Changing a minibinder against a probable thioesterase

The target is a probable 4-hydroxybenzoyl-CoA thioesterase from Lentisphaera.

Target sequence: MKTSSFSKTYIVRLHETDLGGIVHHSNYFHWIEETEYALFDHIGEEVVGEFDESLEGSGWPRSEMNVKFVQPVKFRDEIRVDLSIKRIRSAAIVYQVDMFRLNKDGSEDKVLTGNYTATCCLYDGTFQKPPRVIPIPDSFLVKIAAV

Starting binder sequence: MKEEIIYANTEEEFFEKIYSVLREIAKLIKKGAELDIEADLENGLYRLKLTDPNGDERYIRIILPS

Predicted structure:
């Protein structure tokens, strides 16, 4: 917990692989997303805020992602996703992400590394207006920066 | 460039100093500053770079010696 990263593990399932038994790249992004949601749960924050009297809600769309796929992973591999905070701006957080395959002998193989940006936005609950970029709430900023 | 170094004597003090610095920095981020974090908590290292809207950089390093 007091390390520089937040982590979650996954077991690769058959439906996550193609005919060759290799994980389709979209599943890497799903694991990253699930890990980000788990991080929010860990700090007691919601990924999608409740709509207030104005029928507006907050969210964290990913505005940029730069990752390198280092090795393929396959059915039944055990994967650990590590997230850490790289940079905080007034309305955005840049996460460092690293993924590893955990081998039975205790060794680990890096399978993905990179960073991505999540932007703090306010959405219209009617979806009639485009989302607006808004500043990160102070309470969230302090909680997330110390993970 | 300017670097402030803060030493802690215990793990508890190390994290207390990290939180104290972050609370001050939150005010600056609201004013447009950017914060870069470089941490190796296992080795007692927590380094911050704060860039204000003018591009001026400040570094804060918090260290727990072994």
């Amino acid at each position: 917990m007091k390390t520089s990263s937040f982590s979650k593990t996954y077991i690769v399932r058959l439906h996550e692989t193609d005919l060759g038994g290799i994980v389709h790249h979209s599943n890497y992004f799903h694991w990253i997303e699930e890990t980000e949601y788990a991080l929010f749960d860990h700090i007691g924050e919601e990924v999608v805020g409740e709509f207030d009297e104005s029928l507006e809600g907050s969210g964290w769309p990913r505005s940029e992602m730069n990752v390198k796929f280092v090795q393929p992973v396959k059915f039944r591999d055990e994967i650990r996703v590590d997230l850490s905070i790289k940079r905080i701006r007034s309305a955005a957080i840049v996460y460092q992400v690293d993924m590893f395959r955990l081998n039975k002998d205790g060794s680990e193989d890096k399978v993905l590394t990179g960073n991505y940006t999540a932007t703090c936005c306010l959405y219209d609950g009617t979806f009639q207006k485009p989302p607006r970029v808004i500043p990160i709430p102070d309470s969230f900023l302090v909680k997330i920066a110390a993970v | 460039m300017k670097e402030e170094i803060i030493y802690a004597n215990t793990e508890e003090e190390f994290f207390e100093k990290i939180y104290s610095v972050l609370r001050e920095i939150a005010k600056l981020i609201k004013k447009g500053a950017e914060l870069d974090i470089e941490a190796d908590l296992e080795n007692g290292l927590y380094r911050l770079k704060l860039t204000d809207p003018n591009g001026d950089e400040r570094y804060i390093r918090i260290i727990l010696p072994s």

All structures and binding outcomes here come from computed models of the complex rather than from measurement.

Q: The binder's Glu34, in its second strand, rests against the target's Arg89. What does Glu34Tyr do?

A: By the model, the variant is probably less likely to bind, so the starting sequence remains the working design. No reliable placement emerges. Losing a negative charge beside an arginine may be the cost.

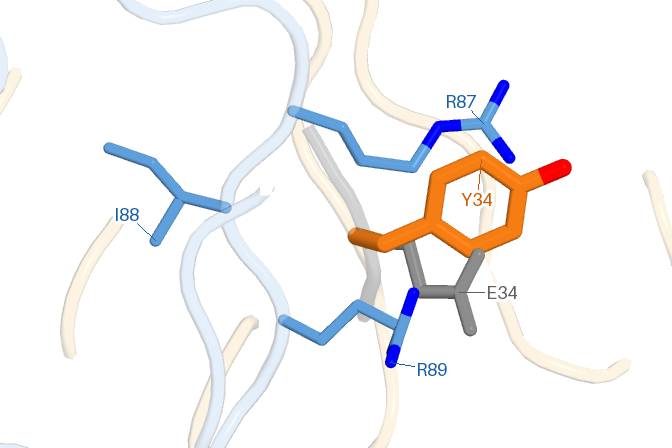
Glu34Tyr is shown with the old side chain in gray, the new one in orange, and target Arg87, Ile88 and Arg89 in blue. Only one of the repeated predictions is pictured each time, with dashes for its possible hydrogen bonds; some don't hold up in repeat predictions, and the text doesn't count them.

Q: Next to Glu34, the binder's Leu35 touches target Ile88 and shares a backbone hydrogen bond with it. How does Glu34Gln+Leu35Ile fare?

A: Predicted binding becomes less likely, and neither change is kept. The new contacts are uncertain. Glutamine removes the charge and isoleucine branches closer to the paired backbone, so either could be responsible.

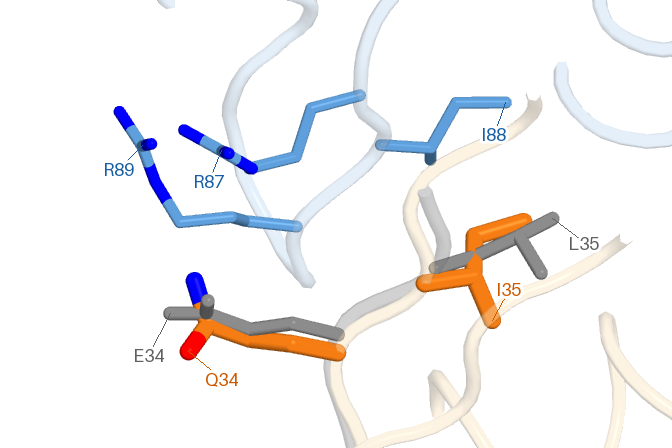
Glu34Gln+Leu35Ile is overlaid beside target Arg87, Ile88 and Arg89.

Q: Glu11, in the binder's first helix, has no lasting target contact, while Glu34 meets target Arg89. What about Glu11Trp+Glu34Gln?

A: The model finds this pair less likely to bind, and it is dropped. Its position on the target is unresolved. Loss of Glu34 is common to the trials so far, which suggests that the acid matters.

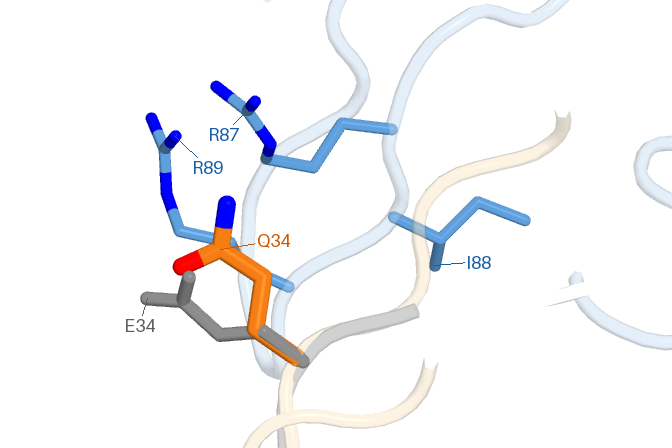
Glu34Gln is superimposed near target Arg87, Ile88 and Arg89.

Q: The binder's Glu42 lies in a loop with no steady partner on the target. What follows from reversing its charge with Glu42Lys?

A: Binding is far more likely, by the model, and this becomes the working design. Lys42 only grazes target Lys2 and Ser4, which does not explain so large a gain.

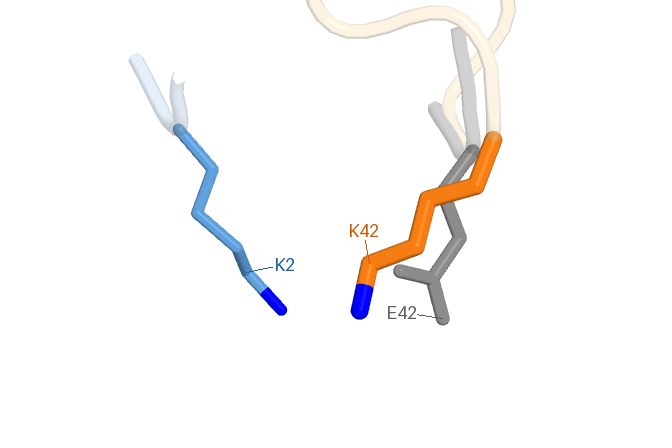
Glu42Lys appears in an overlay with target Lys2.

Q: In the same binder loop, Leu41 hydrogen bonds through its backbone to target Ser4. What happens with Leu41Lys?

A: The variant is far less likely to bind in the prediction, so Leu41 stays. No dependable arrangement is found. Lysine offers the same backbone groups, so the old contact leaves the loss unexplained.

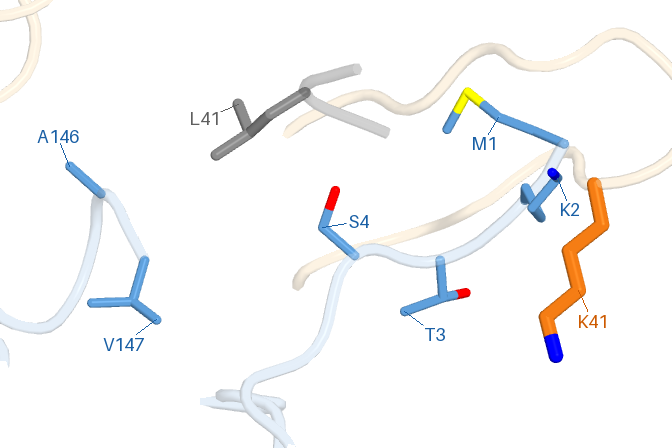
Leu41Lys is overlaid near target Ser4, Ala146 and Val147.

Q: The binder's Ala39, in the second strand, brushes target Met1 through Ser4, and its Leu45, in the third, makes no steady contact. How does Ala39Trp+Leu45Tyr turn out?

A: Modelled binding is much less likely, and the pair is set aside. The complex is too uncertain to read. Tryptophan may crowd the start of the target chain, though the tyrosine could also disturb the binder.

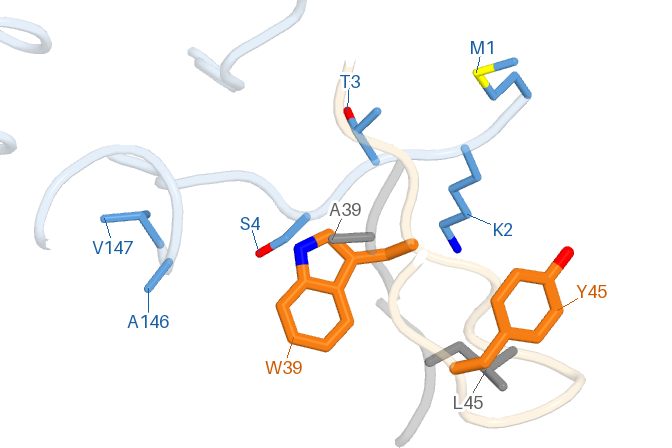
Ala39Trp+Leu45Tyr is drawn with target Met1 through Ser4, Ala146 and Val147.

Q: The binder's Asp40, in the second strand, lightly touches target Ser4, and Glu34 still meets target Arg89. What if Glu34Gln+Asp40Asn turns both acids into amides?

A: The model makes binding far less likely, and both acids stay. It cannot place the variant with confidence. Weaker attraction to nearby positive target residues is a plausible cause.

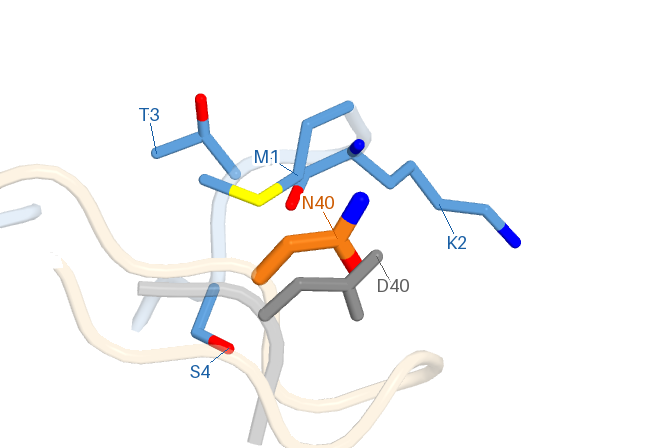
Asp40Asn is superimposed beside target Met1 through Ser4.

Q: The binder's Leu35 pairs with target Ile88, and its Leu41 bonds to target Ser4. What do the two rings of Leu35Tyr+Leu41Phe bring?

A: They leave the design far less likely to bind, by the model, and are discarded. With no trustworthy structure, we can only suspect that added bulk disrupts one or both backbone contacts.

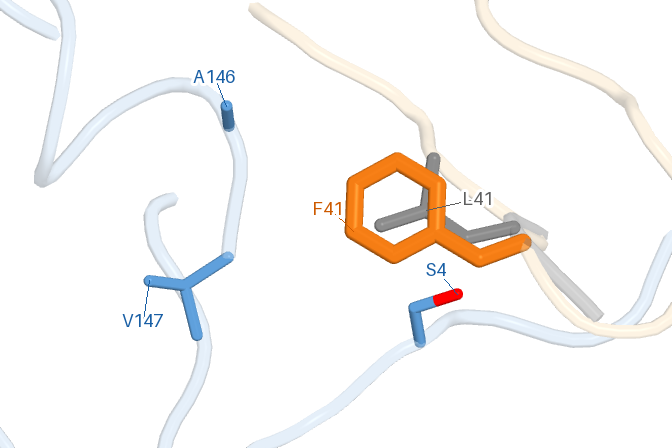
Leu41Phe is overlaid with target Ser4, Ala146 and Val147.

Q: Leu22, in the binder's first helix, nestles against target Val142, Ala145 and Ala146, while Leu35 lies on target Ile88. What is the effect of Leu22Met+Leu35Asp?

A: Binding is predicted to be far less likely, and both leucines remain. No clear binding mode appears. A charge against the nonpolar Ile88 would probably be costly, although methionine may contribute too.

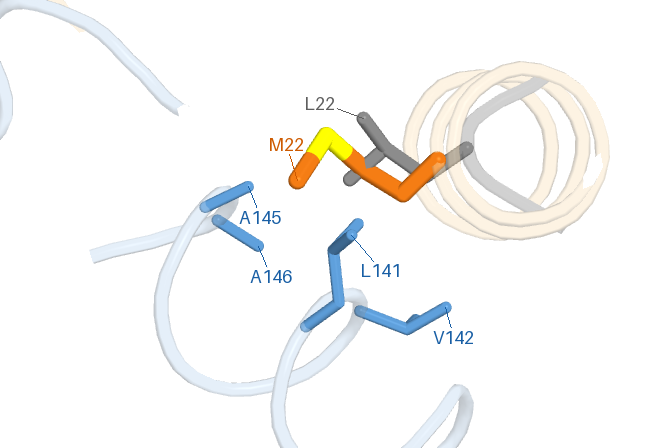
Leu22Met is superimposed near target Leu141, Val142, Ala145 and Ala146.

Q: Lys30, in the binder's first helix, forms a salt bridge with target Asp138, and Glu38, in its second strand, touches target Met1. Where does Lys30Arg+Glu38Asp lead?

A: This variant is more likely to bind, by the model, and both changes join Lys42 in the working design. Arg30 keeps the salt bridge, while the shorter Asp38 has no steady contact. Arginine's broad charged group may hold the target's aspartate better, but the trial cannot separate the two changes.

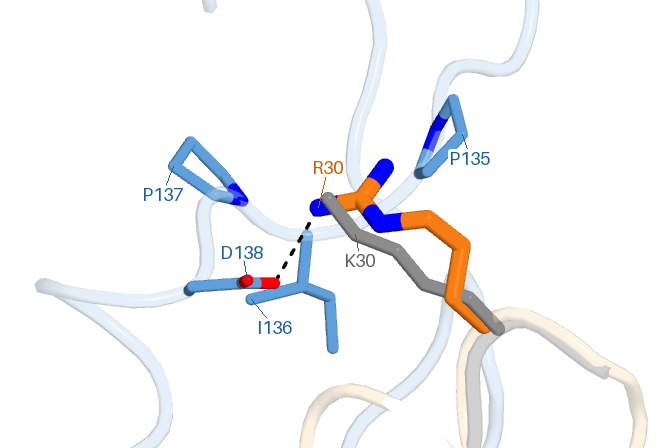
Lys30Arg is shown with target Pro135 through Asp138.

Q: The binder's Leu22 still meets target Val142, Ala145 and Ala146, and Leu35 still pairs with target Ile88. What about Leu22Tyr+Leu35Phe?

A: The computed chance of binding falls sharply, and the working design stands. The variant has no reliable placement. At least one of these nonpolar spots may lack room for a ring.

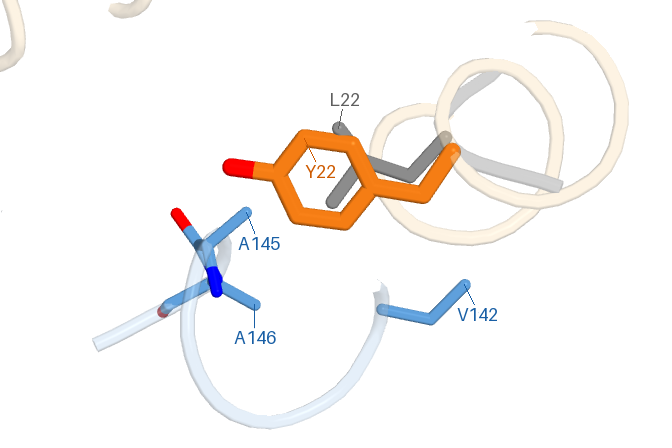
Leu22Tyr is overlaid beside target Val142, Ala145 and Ala146.

Q: Phe15, in the binder's first helix, just reaches target Ala146, and Leu41 now leans on target Ser4. What does Phe15Glu+Leu41Lys do?

A: By the model, the design is more likely to bind, and both changes are carried forward. Glu15 has no steady contact. Lys41 hydrogen bonds through its backbone to target Ser4 and also bonds to the backbone of target Ala146. The binder's Ile18 and Arg23 gain contacts with target Ala146 and Val142 respectively, while its Ala26 leaves target Leu141. Since Leu41Lys alone did badly, its effect seems to depend on Glu15, on the intervening Lys30Arg+Glu38Asp, or on both.

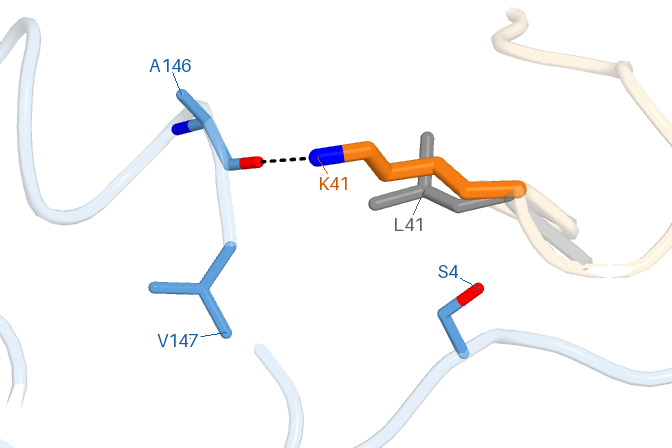
Leu41Lys is drawn with target Ser4, Ala146 and Val147.

Q: The binder's Asp36, in the second strand, lies against target Arg87 in a salt bridge, and Leu22 covers target Val142, Ala145 and Ala146. How does Leu22Ile+Asp36Glu fare?

A: It is far less likely to bind in the model and is not kept. Glu36 retains the bridge, and Glu34 gains bridges to target Arg87 and Arg89. However, Ile22 loses target Ala146, and the binder's Ala26 and Ile29 lose target Asp138 and Ile88. Extra charge pairs apparently cannot make up for a poorer fit of the helix.

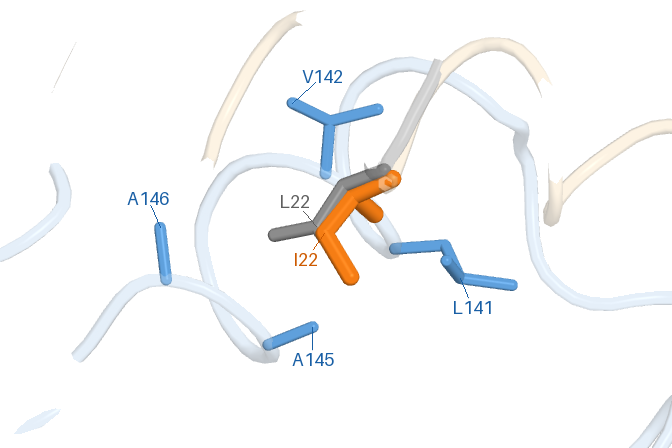
Leu22Ile appears with target Leu141, Val142, Ala145 and Ala146.

Q: Ile29, in the binder's first helix, contacts target Ile88, Arg89, Ser90 and Leu141, and Ala33, in the following loop, skims Ile88 and Arg89. What comes of Ile29Val+Ala33Ser?

A: Predicted binding is about as likely as before, so the working design is unchanged. Val29 keeps only Arg89 and Leu141, and Ser33 grazes Ile88. Gains elsewhere may compensate: the binder's Ala26 and Leu35 settle on target Leu141 and Ile88, and Glu34 bridges to target Arg87.

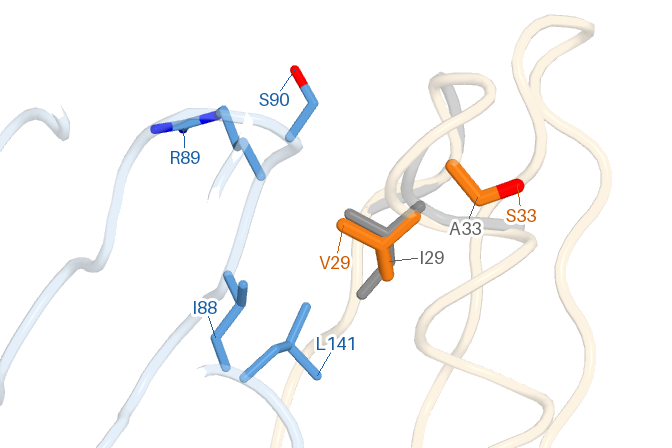
Ile29Val+Ala33Ser is shown with target Ile88, Arg89, Ser90 and Leu141.

Q: With the binder's Ile29 in that same patch between target Ile88 and Leu141, what does Ile29Tyr do?

A: Binding becomes far less likely, by the model, and isoleucine stays. Tyr29 reaches target Ile136 and hydrogen bonds to its backbone, but gives up Ile88, which the binder's Leu35 now leans on. The site seems to suit a compact aliphatic side chain better than a long ring with a polar tip.

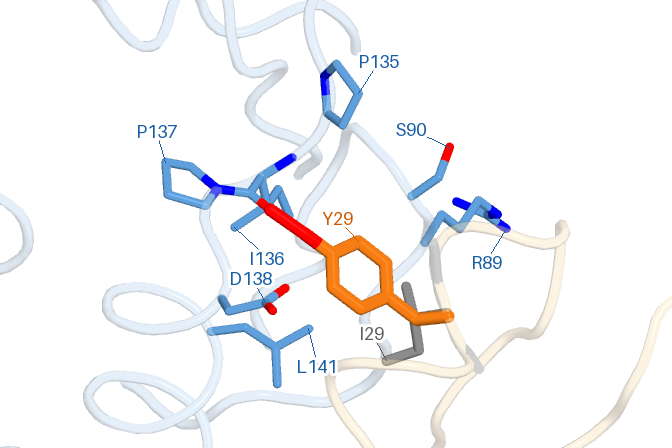
Ile29Tyr is drawn with target Arg89, Ser90, Ile136 and Leu141.

Q: The binder's Asp40 now rests on target Lys2, and its Glu34 on target Arg89. What happens with Glu34Gln+Asp40Tyr?

A: The model judges the variant much less likely to bind, and it is dropped. Gln34 touches target Arg87 and Arg89, while Tyr40 shifts to target Thr3. Both positions still make contact, so the loss may come from removing acids near positive residues.

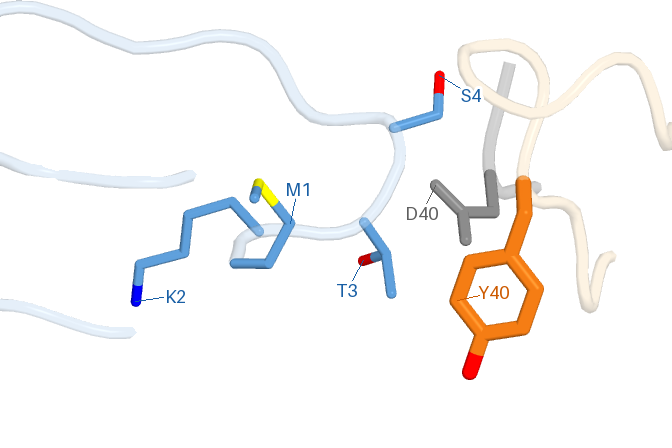
Asp40Tyr appears beside target Met1 through Ser4.

Q: Lys27, in the binder's first helix, has no steady target contact. What does Lys27Pro do?

A: The design is about equally likely to bind, by the model, and the change is not adopted. Pro27 brushes target Asp138 and the binder's Arg30 gains target Pro135, while Ile29 loses target Ser90 and Lys41 its backbone bond to target Ser4. Proline often strains a helix, but here the small gains and losses may cancel.

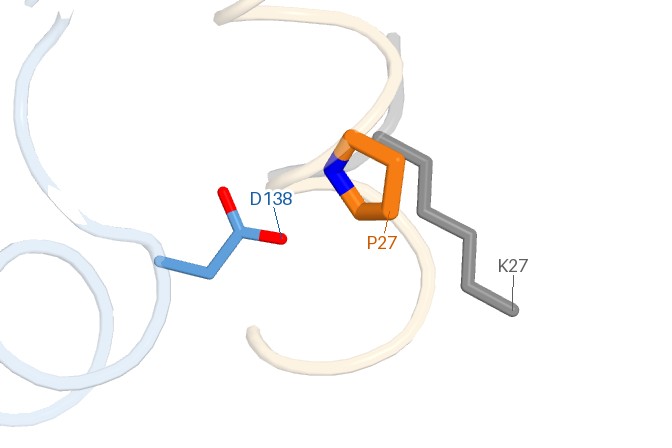
Lys27Pro is shown with target Asp138.

The best design carries Phe15Glu+Lys30Arg+Glu38Asp+Leu41Lys+Glu42Lys and is, by the model, far more likely to bind than the start.

Final binder sequence: MKEEIIYANTEEEFEEKIYSVLREIAKLIRKGAELDIDADKKNGLYRLKLTDPNGDERYIRIILPS

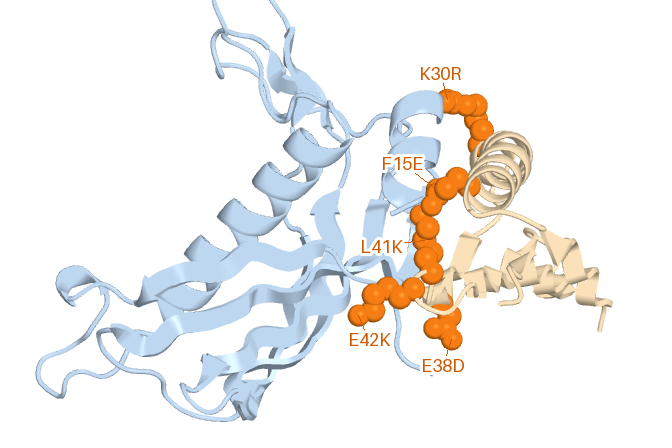
The whole final complex shows the target in pale blue and the binder in pale orange, with side chains that differ from the start as orange spheres.

The predictions favor a binder helix that lays nonpolar side chains against target Leu141, Val142, Ala145 and Ala146. The binder's Ile18, Tyr19, Leu22 and Ile29 supply them, and Arg30 adds a salt bridge to target Asp138 and a hydrogen bond to the backbone of target Ile136. Position 29 appears to need a compact aliphatic residue. Leucine is the safest choice at binder positions 22 and 35, although neither was changed alone.

They also favor a strand whose Leu35, Ile37 and Ala39 pair, backbone to backbone, with target Ile88, Lys86 and Ser4. Acids at binder positions 34, 36 and 40 face target Arg89, Arg87 and Lys2, and the binder's Tyr46 bonds to the backbone of target Ala145. In the binder's loop, Lys42 gives the clearest single gain despite scant contact, while Lys41 is favored only alongside other changes.

The predictions argue against removing the acid at binder position 34 or putting tyrosine at 29. On the weaker evidence of paired changes, they also discourage rings at 22, 35, 39 and 40, and an acid at 35.